The target is a gliding motility-associated C-terminal domain-containing protein from Mucilaginibacter, and the sequence here may be just one domain of it. The site is a patch of beta strands with an adjoining loop, and the binder is a nanobody. All structures and binding effects below come from computation, not from observation.

Target sequence: FNNLYYPESLSEPSPYIALNEDGISVNRGLSPNGDGINDILMIKGITRYPDNKLMIMSRSGELVYEIKGYDNSNKVFDGHSNKTGAMQLPGTYFYSLDYSANGIAKHKTGFIVLKY

Starting nanobody: EVQLQESGGGLVQAGGSLRLSCAASGSISNFIFNGWYRQAPGKQREVVAVISSDGRIFYVDSVKGRFTISRDNAKNTVYLQMNSLKPEDTAVYYCNVIYRNDPDHAEWGKGTLVTVSS

Computed backbone of the complex, before any changes:
Amino acid sequence: FNNLYYPESLSEPSPYIALNEDGISVNRGLSPNGDGINDILMIKGITRYPDNKLMIMSRSGELVYEIKGYDNSNKVFDGHSNKTGAMQLPGTYFYSLDYSANGIAKHKTGFIVLKY
Amino acid sequence: EVQLQESGGGLVQAGGSLRLSCAASGSISNFIFNGWYRQAPGKQREVVAVISSDGRIFYVDSVKGRFTISRDNAKNTVYLQMNSLKPEDTAVYYCNVIYRNDPDHAEWGKGTLVTVSS
């Protein structure tokens, strides 16, 4: 499992998402059902880049989550909008992740699946 | 500010094809997502296809293999090629742009009607 492809035009995300050049990988989704498994959106490697910003948009094109300093612990997306407090409907969401690596601004987009 | 104008909608028989275009009145080089959405009567607007600023493409499951999104950056235009159309594809199709610096304010087109007869 490596960085050969990311299936942008396929119906489902690949089950294997490689780390990028900065060691960042955004998990394909989350299942915040309280079982301790994928209850948050995991972003592997993100704690090395504390100057980050994560935005999540709904499938209707509306911003539902926006945070600076995503850290997989205190600042997490667990399926609730931090704009309204509302639990989001299951389905596909879009993300935009900004971070700084070695003083260089980086930008990564993608898609995640929310299930309960 | 940027205006979005869809074109290419119309009436088509099941199994037919249409190509939608969405032209922006100015540069949208700071976008993060540019996409197609549709709204059928009595339903909420749903995503159809989205292309991101770094080239990622999403399709809703019901259109995969039949629809293709593409973008001409020089013309500030996004396209939706719709093949093998079904009556359930009947909807008003909207394009939008979401910007990195103002993601709460998406730009939306006025929509173009697609009717697929059986």
């Amino acid at each position: 499992f490596n960085n050969l492809y990311y299936p942008e035009s396929l119906s489902e995300p690949s089950p294997y998402i490689a780390l990028n050049e900065d060691g960042i990988s955004v998990n394909r989704g989350l299942s915040p059902n309280g079982d301790g498994i994928n209850d948050i959106l995991m972003i592997k490697g993100i704690t090395r880049y504390p100057d980050n910003k994560l935005m999540i948009m709904s499938r209707s094109g509306e911003l539902v989550y926006e945070i600076k300093g995503y850290d997989n612990s205190n600042k997490v997306f667990d399926g609730h909008s931090n704009k309204t407090g509302a639990m989001q409907l299951p389905g596909t969401y879009f993300y935009s992740l900004d971070y700084s690596a070695n003083g260089i601004a980086k930008h990564k987009t993608g898609f995640i699946v929310l299930k309960y | 500010e940027v205006q979005l104008q869809e074109s290419g909608g119309g009436l088509v028989q099941a199994g037919g094809s249409l190509r939608l275009s969405c032209a922006a009145s100015g540069s949208i080089s700071n976008f993060i997502f540019n996409g197609w959405y549709r709204q059928a009567p009595g339903k909420q607007r749903e995503v159809v296809a989205v292309i991101s600023s770094d080239g990622r493409i999403f399709y809703v499951d019901s259109v995969k293999g039949r629809f293709t999104i593409s973008r001409d950056n020089a013309k500030n235009t996004v396209y939706l090629q719709m093949n093998s159309l079904k009556p359930e594809d009947t909807a008003v199709y909207y394009c939008n742009v979401i910007y990195r610096n103002d993601p709460d304010h998406a730009e939306w087109g006025k929509g173009t009607l697609v009717t697929v007869s059986s």

Residues are numbered sequentially along each chain, without an antibody numbering scheme. Each step makes replacements in the baseline, the best design so far, and is compared with it.

Q: Does Y59F+R100Y make the nanobody bind the target better?

A: No, it is predicted to bind worse. In CDR3, Arg100 lies against the target's Asp98 and His107 and hydrogen bonds to the histidine, while Tyr59 in CDR2 has no steady partner. The variant cannot be placed reliably, but removing a positive charge beside an aspartate is a plausible cost.

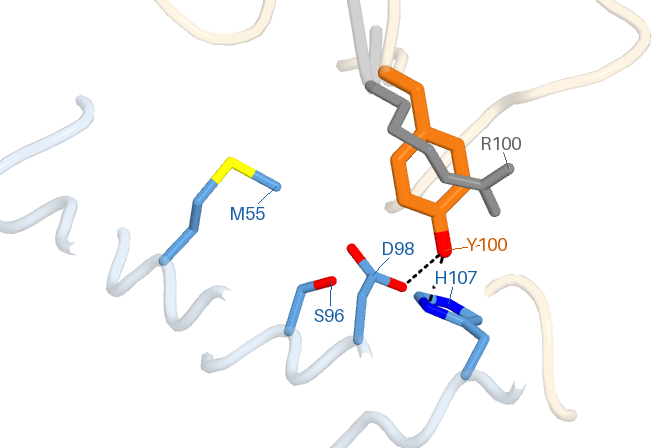
R100Y near target Asp98 and His107, with the old side chain gray, the new one orange and target residues blue. Dashes in these pictures mark polar contacts in a single prediction; a bond that most other predictions lack is treated as absent in the text.

Q: Would R56W+F58S+R100V bind more tightly or more loosely than the baseline?

A: Much more loosely, by prediction. In CDR2, Arg56 rests on target Phe111, and Phe58 covers target Thr92, Phe94 and Phe111. Serine is too small and polar to replace that ring, and Arg100 disappears too. With no dependable pose, the blame cannot be divided.

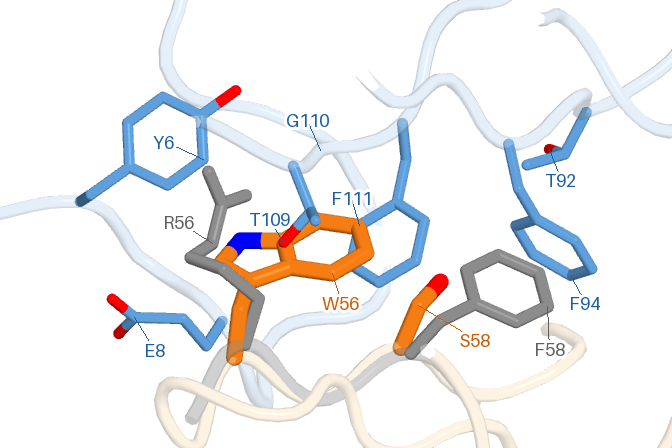
R56W+F58S, laid onto the earlier pose, near target Thr92, Phe94 and Phe111.

Q: Would F33L+S52T tighten or loosen the grip on the target?

A: Loosen it greatly, the prediction says. Phe33 in CDR1 nestles among target Met57, Phe94, Tyr95 and Thr109, and Ser52 in CDR2 hydrogen bonds to that threonine. The new pose is uncertain, but leucine lacks the broad ring, and threonine's extra methyl may crowd a close contact.

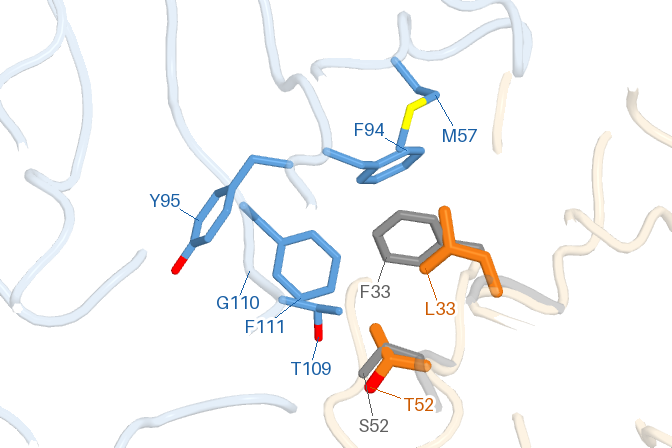
F33L+S52T, laid onto the earlier pose, near target Met57, Phe94 and Thr109.

Q: Is binding gained or reduced with R56Y+N101D?

A: Neither; predicted binding is about the same. Tyr56 gives up the arginine's contact with target Phe111 and only grazes Thr109 and Gly110. CDR3 position 101 has no lasting contact either way. Arg56 seems dispensable here.

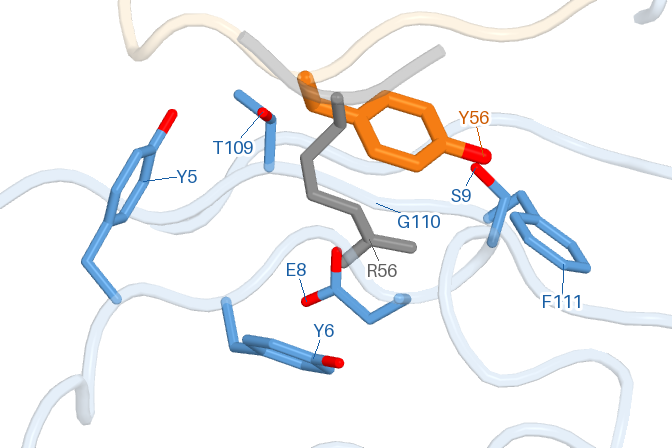
R56Y near target Thr109, Gly110 and Phe111.

Q: Which way does binding move with D54M+I98M?

A: Downward, in the model. Asp54 in CDR2 hydrogen bonds to target Thr109, including its backbone, and a methionine side chain is a poor substitute for such polar work. Ile98 in CDR3 touches target Met57 and Gly61. No clear pose emerges, so either replacement could be responsible.

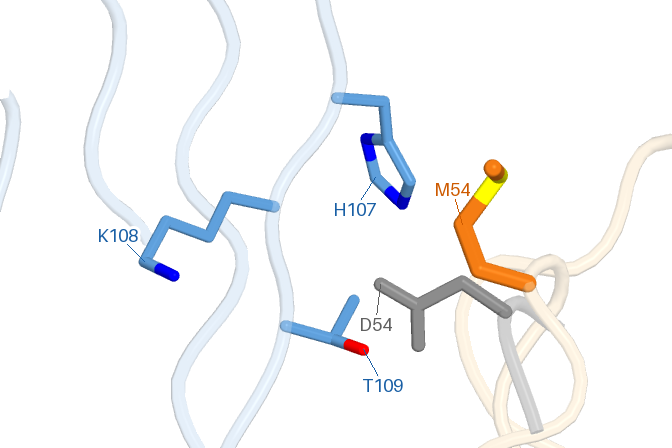
D54M near target His107, Lys108 and Thr109.

Q: If F58Y+P103K were built, would it beat the baseline?

A: Most likely yes; predicted binding improves. Tyr58 keeps the ring's contacts with target Thr92, Phe94 and Phe111. In CDR3, Lys103 drops the proline's contacts with target Met55 and Leu63, but the pose shifts and the nanobody's His105 takes them over. Its Arg56 trades target Phe111 for a hydrogen bond to the Thr109 backbone.

The nanobody's Asp104 also no longer sits close to target Glu66, which may relieve repulsion. Neither replacement can be credited alone, and both enter the baseline.

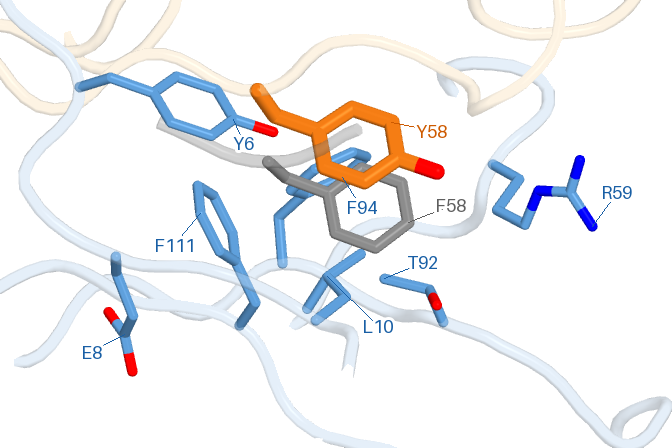
F58Y near target Arg59, Thr92, Phe94 and Phe111.

Q: Does R56Y+Y58L improve binding?

A: No, predicted binding falls. Tyr56 touches target Glu8, ending both the arginine's closeness to the like-charged Lys108 and its bond to the Thr109 backbone. Leu58 keeps only Phe111 of the tyrosine's target partners. R56Y was part of a neutral pair earlier, so the lost ring is the likelier cause, though the baseline has since changed.

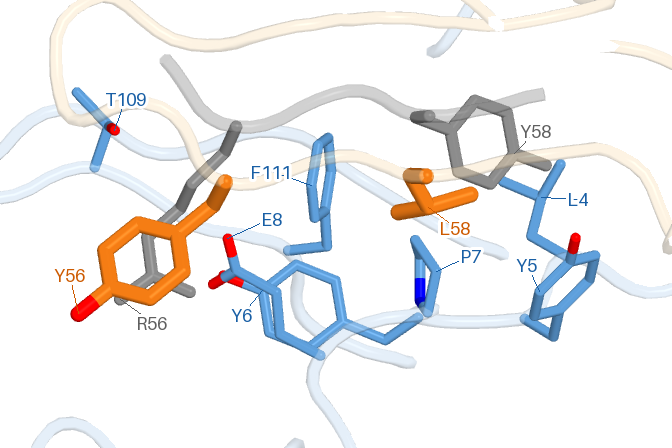
R56Y+Y58L near target Glu8, Thr109 and Phe111.

Q: Would Y58S+N96Y hold the target more tightly or more loosely?

A: Far more loosely, according to the model, which finds no convincing pose. Serine again strips away the ring covering target Thr92, Phe94 and Phe111. In CDR3, Asn96 only brushes target Gly61, and a bulky tyrosine may not fit there.

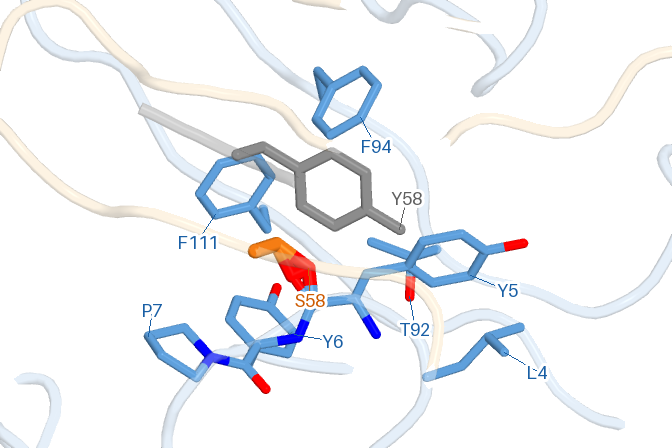
Y58S near target Thr92, Phe94 and Phe111.

Q: Would I32D+G55S+Y59T tighten or loosen the grip?

A: Tighten it, by a large predicted margin. In CDR1, Ile32 leans on target Met55, Ser96 and His107. Asp32 instead hydrogen bonds to Ser96 and His107 and touches Thr109, so a carboxylate seems to suit these polar neighbors. In CDR2, Thr59 forms a backbone hydrogen bond to target Ser9, where tyrosine only skimmed Leu4. Position 55 has no steady contact before or after.

The pose shifts, bringing the nanobody's Phe33 and Val50 onto target Phe111. Its framework Tyr37 leaves target Ser60 and Gly61 to bond with the Arg59 backbone, and its Arg45 loses a bond to the Ser60 backbone. The gain belongs to the trio, which is carried forward.

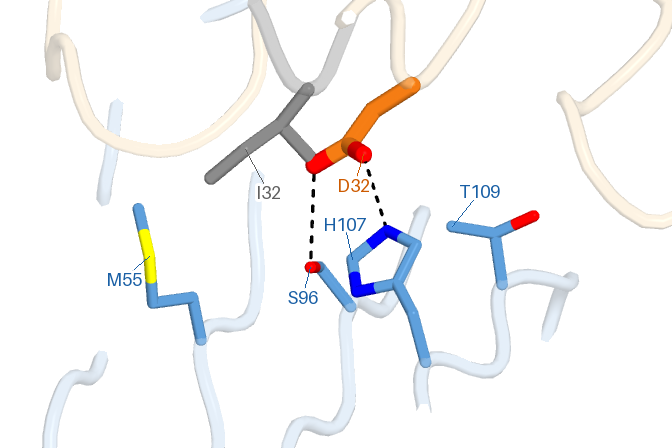
I32D near target Met55, Ser96, His107 and Thr109.

Q: Is binding gained or reduced with S52A+Y58I+I98L?

A: Sharply reduced, in the prediction. Alanine lacks the hydroxyl with which Ser52 can bond to target Thr109. Tyr58 now hydrogen bonds to target Arg59 while touching Thr92 and Phe111, a combination isoleucine cannot offer. Leu98 reshapes a side chain that meets target Phe94. The pose is unresolved, and any of these could matter.

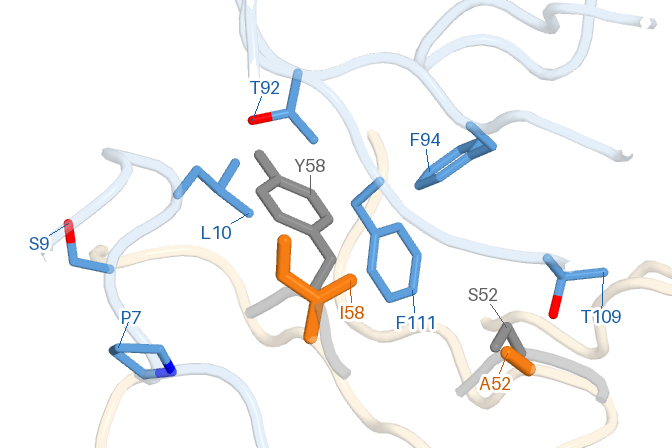
S52A+Y58I near target Thr92, Thr109 and Phe111.

Q: In which direction does F33S+N101L move binding?

A: Steeply downward, as computed, with no trustworthy pose. Phe33 sits among target Met57, Phe94, Tyr95 and the Thr109 to Phe111 stretch, while Asn101 has no regular partner. The likeliest explanation is that serine leaves this largely hydrophobic hollow unfilled.

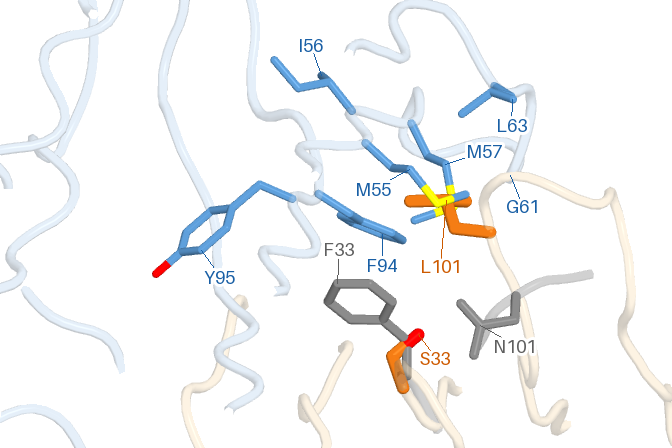
F33S+N101L, laid onto the earlier pose, near target Met57, Phe94 and Tyr95.

Q: Would V50M+R100A beat the baseline if it were made?

A: Probably not; it is predicted to fall far short. Arg100 now forms a salt bridge with target Asp98 and a hydrogen bond with His107, and alanine can make neither. Val50 in CDR2 fits against target Phe94 and Phe111, where methionine may be too long. The variant's placement is too uncertain to separate these effects.

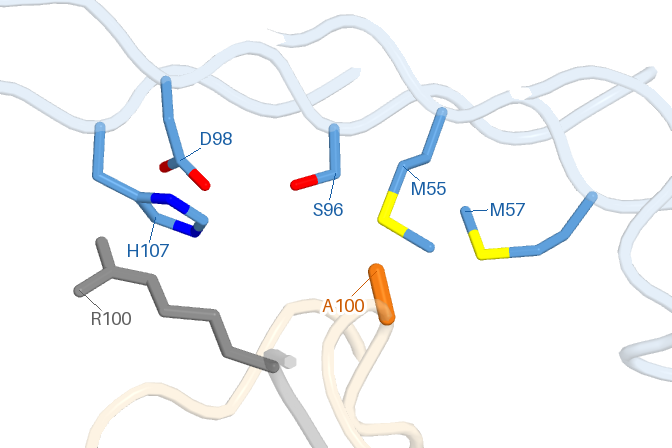
R100A near target Asp98 and His107.

Q: Does D54T+S55R make binding better?

A: No, predicted binding is far worse. Asp54 bonds to target Thr109 through its own backbone; Thr54 still finds a bond to that residue, and Arg55, like the serine, has no steady partner. The pose shifts, and the nanobody's Asp32 loses target Thr109 while its Val50 and Ser52 lose Phe111. New contacts appear, including a salt bridge from its Arg56 to target Glu8, but apparently do not compensate.

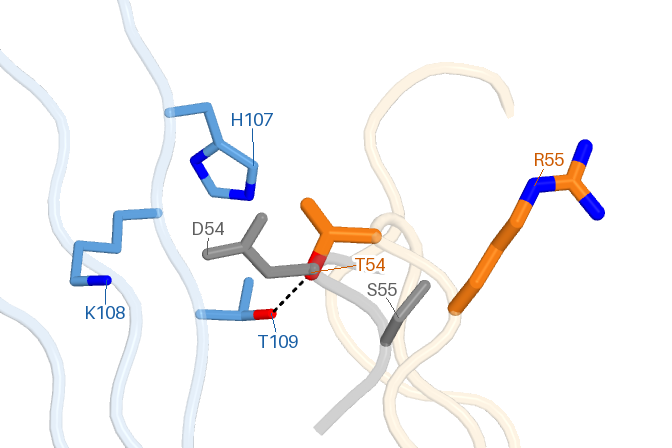
D54T+S55R near target His107, Lys108 and Thr109.

Q: Does T59Q+K103I bind more tightly or more loosely?

A: Neither; it is expected to bind about as well. Ile103 settles against target Met55, Met57 and Leu63, where lysine had no stable contact. Gln59 loses the backbone bond to target Ser9 and only skims Tyr5 and Glu8. The effects may cancel, or both may be minor.

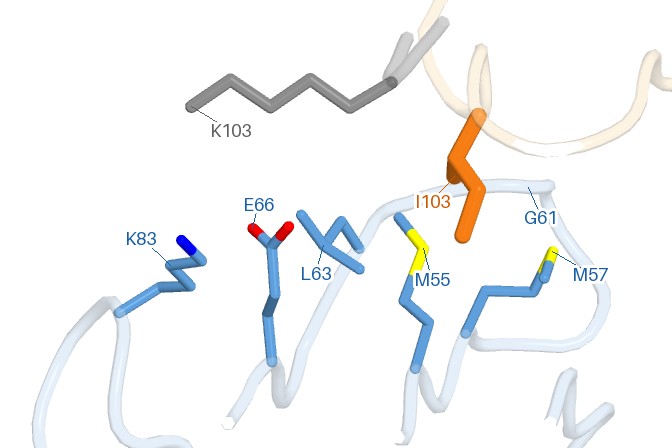
K103I near target Met55, Met57 and Leu63.

Q: Would F33L+S53Q tighten or loosen the hold?

A: Loosen it severely, as modelled. The nanobody adopts a different pose, with Leu33 touching target Met57, Gly61 and Phe94 but no longer Tyr95 or Thr109 to Phe111. In CDR2, Gln53 loses the serine's hydrogen bonds to target Thr109. Both replacements thus give up contact with the same strand, which may explain the drop.

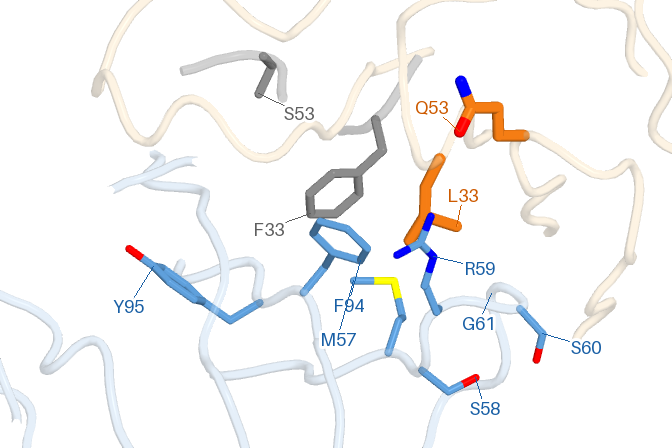
F33L+S53Q near target Met57, Gly61, Phe94 and Tyr95.

Q: Is binding gained or reduced with I57M+R100K?

A: Heavily reduced, the model suggests, and no firm pose is found. Ile57 in CDR2 rests against target Ser11. Lysine keeps the charge of Arg100 but lacks the flat, branched tip that may let it engage target Asp98 and His107 together. The methionine could also contribute.

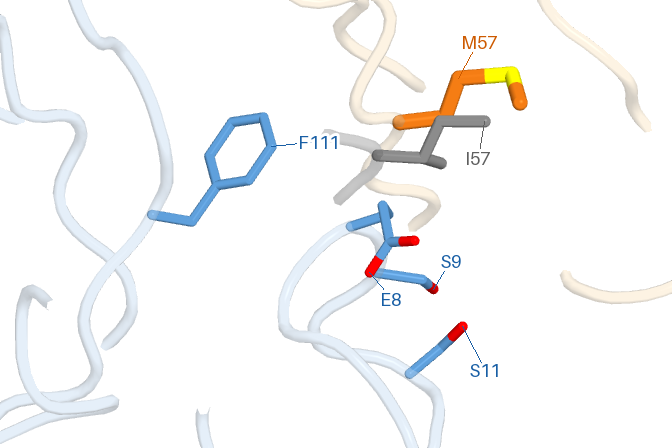
I57M near target Ser9, Ser11 and Phe111.

Q: Which direction does binding take with R56I+R100S?

A: Downward, by prediction. Ile56 removes the positive charge near target Lys108 and keeps Phe111, but loses Gly110. In a shifted pose, Ser100 touches target Met55 and Met57 and bonds to Ser96, and the nanobody's Asp54 gains a bond to target Thr109. These gains seem not to repay the arginine's lost links to target Asp98 and His107.

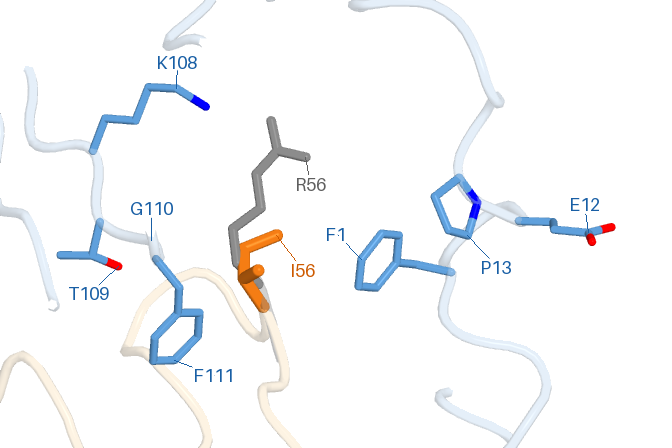
R56I near target Lys108, Gly110 and Phe111.

Q: If built, would S52I+I57V+R100F outdo the baseline?

A: Probably not; computed binding is far weaker, and the pose is undetermined. Isoleucine puts bulk where Ser52 bonds to target Thr109, and phenylalanine cannot form a salt bridge with target Asp98. Val57 trims the side chain beside target Ser11. Lost polar contacts are a reasonable but unproven explanation.

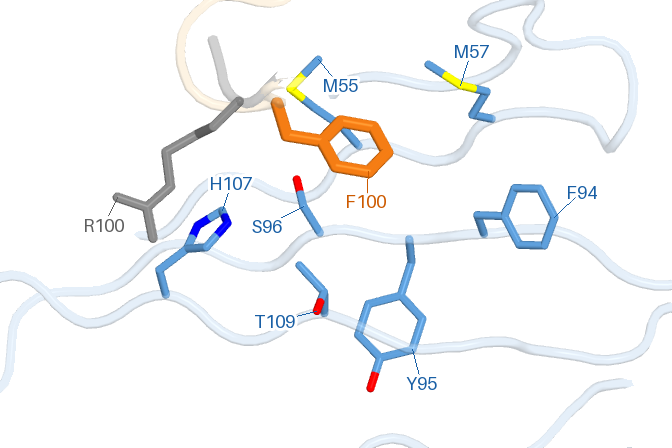
R100F near target Met55, Ser96 and His107.

Q: Does R56N+A106P make the nanobody bind better?

A: Yes, predicted binding goes up. Asn56 keeps the contacts with target Gly110 and Phe111, adds a hydrogen bond to the Thr109 backbone, and removes the like charge near Lys108. CDR3 position 106 has no steady contact either way, though proline may stiffen the loop. The nanobody's Lys103 now reaches target Met55 and Met57, while its Phe33 loses Tyr95. The replacements are not tested separately, and both are kept.

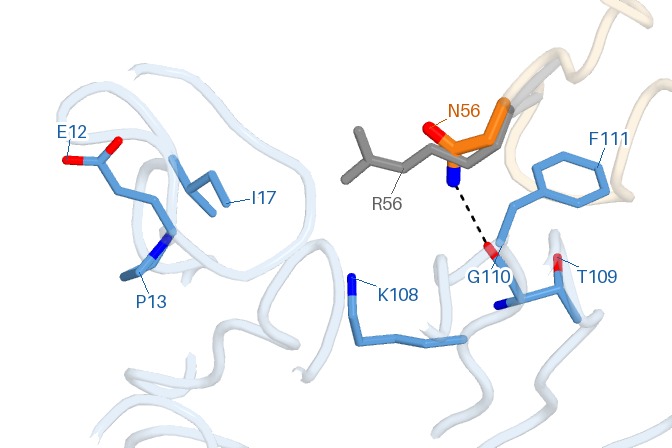
R56N near target Lys108, Thr109, Gly110 and Phe111.

The best design overall is therefore I32D+G55S+R56N+F58Y+Y59T+P103K+A106P. It is predicted to bind far better than the start, and its interface is modelled with confidence.

Final nanobody: EVQLQESGGGLVQAGGSLRLSCAASGSISNFDFNGWYRQAPGKQREVVAVISSDSNIYTVDSVKGRFTISRDNAKNTVYLQMNSLKPEDTAVYYCNVIYRNDKDHPEWGKGTLVTVSS

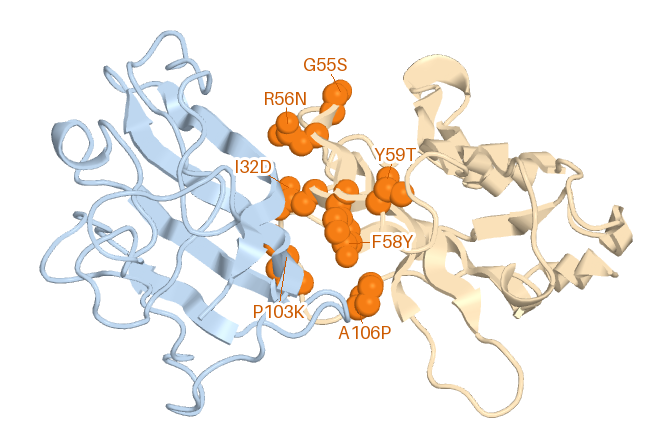
The final complex, with the target pale blue, the nanobody pale orange and side chains that differ from the start as orange spheres.

So what does this target want? Every step combines replacements, so preferences at single positions remain inferences. The predictions favor aromatic rings at nanobody positions 33 and 58, with Val50 and Ile98 alongside, covering the hydrophobic patch formed by target Met57, Phe94 and Phe111. Tyrosine at 58 can also hydrogen bond to target Arg59, whose backbone is held by the framework's Tyr37.

Around target Thr109, the predictions favor short polar side chains in CDR2: Ser52, Ser53, Asp54 and Asn56. Beside target His107 they favor the nanobody's Asp32 and Arg100, the arginine also pairing with target Asp98. Nanobody positions 59, 101 and 103 look more forgiving.

The changes to avoid are losing the ring at 33 or 58, disturbing positions 52 to 54, and replacing Arg100, even with lysine. Every variant containing one of these is predicted to bind worse than its baseline.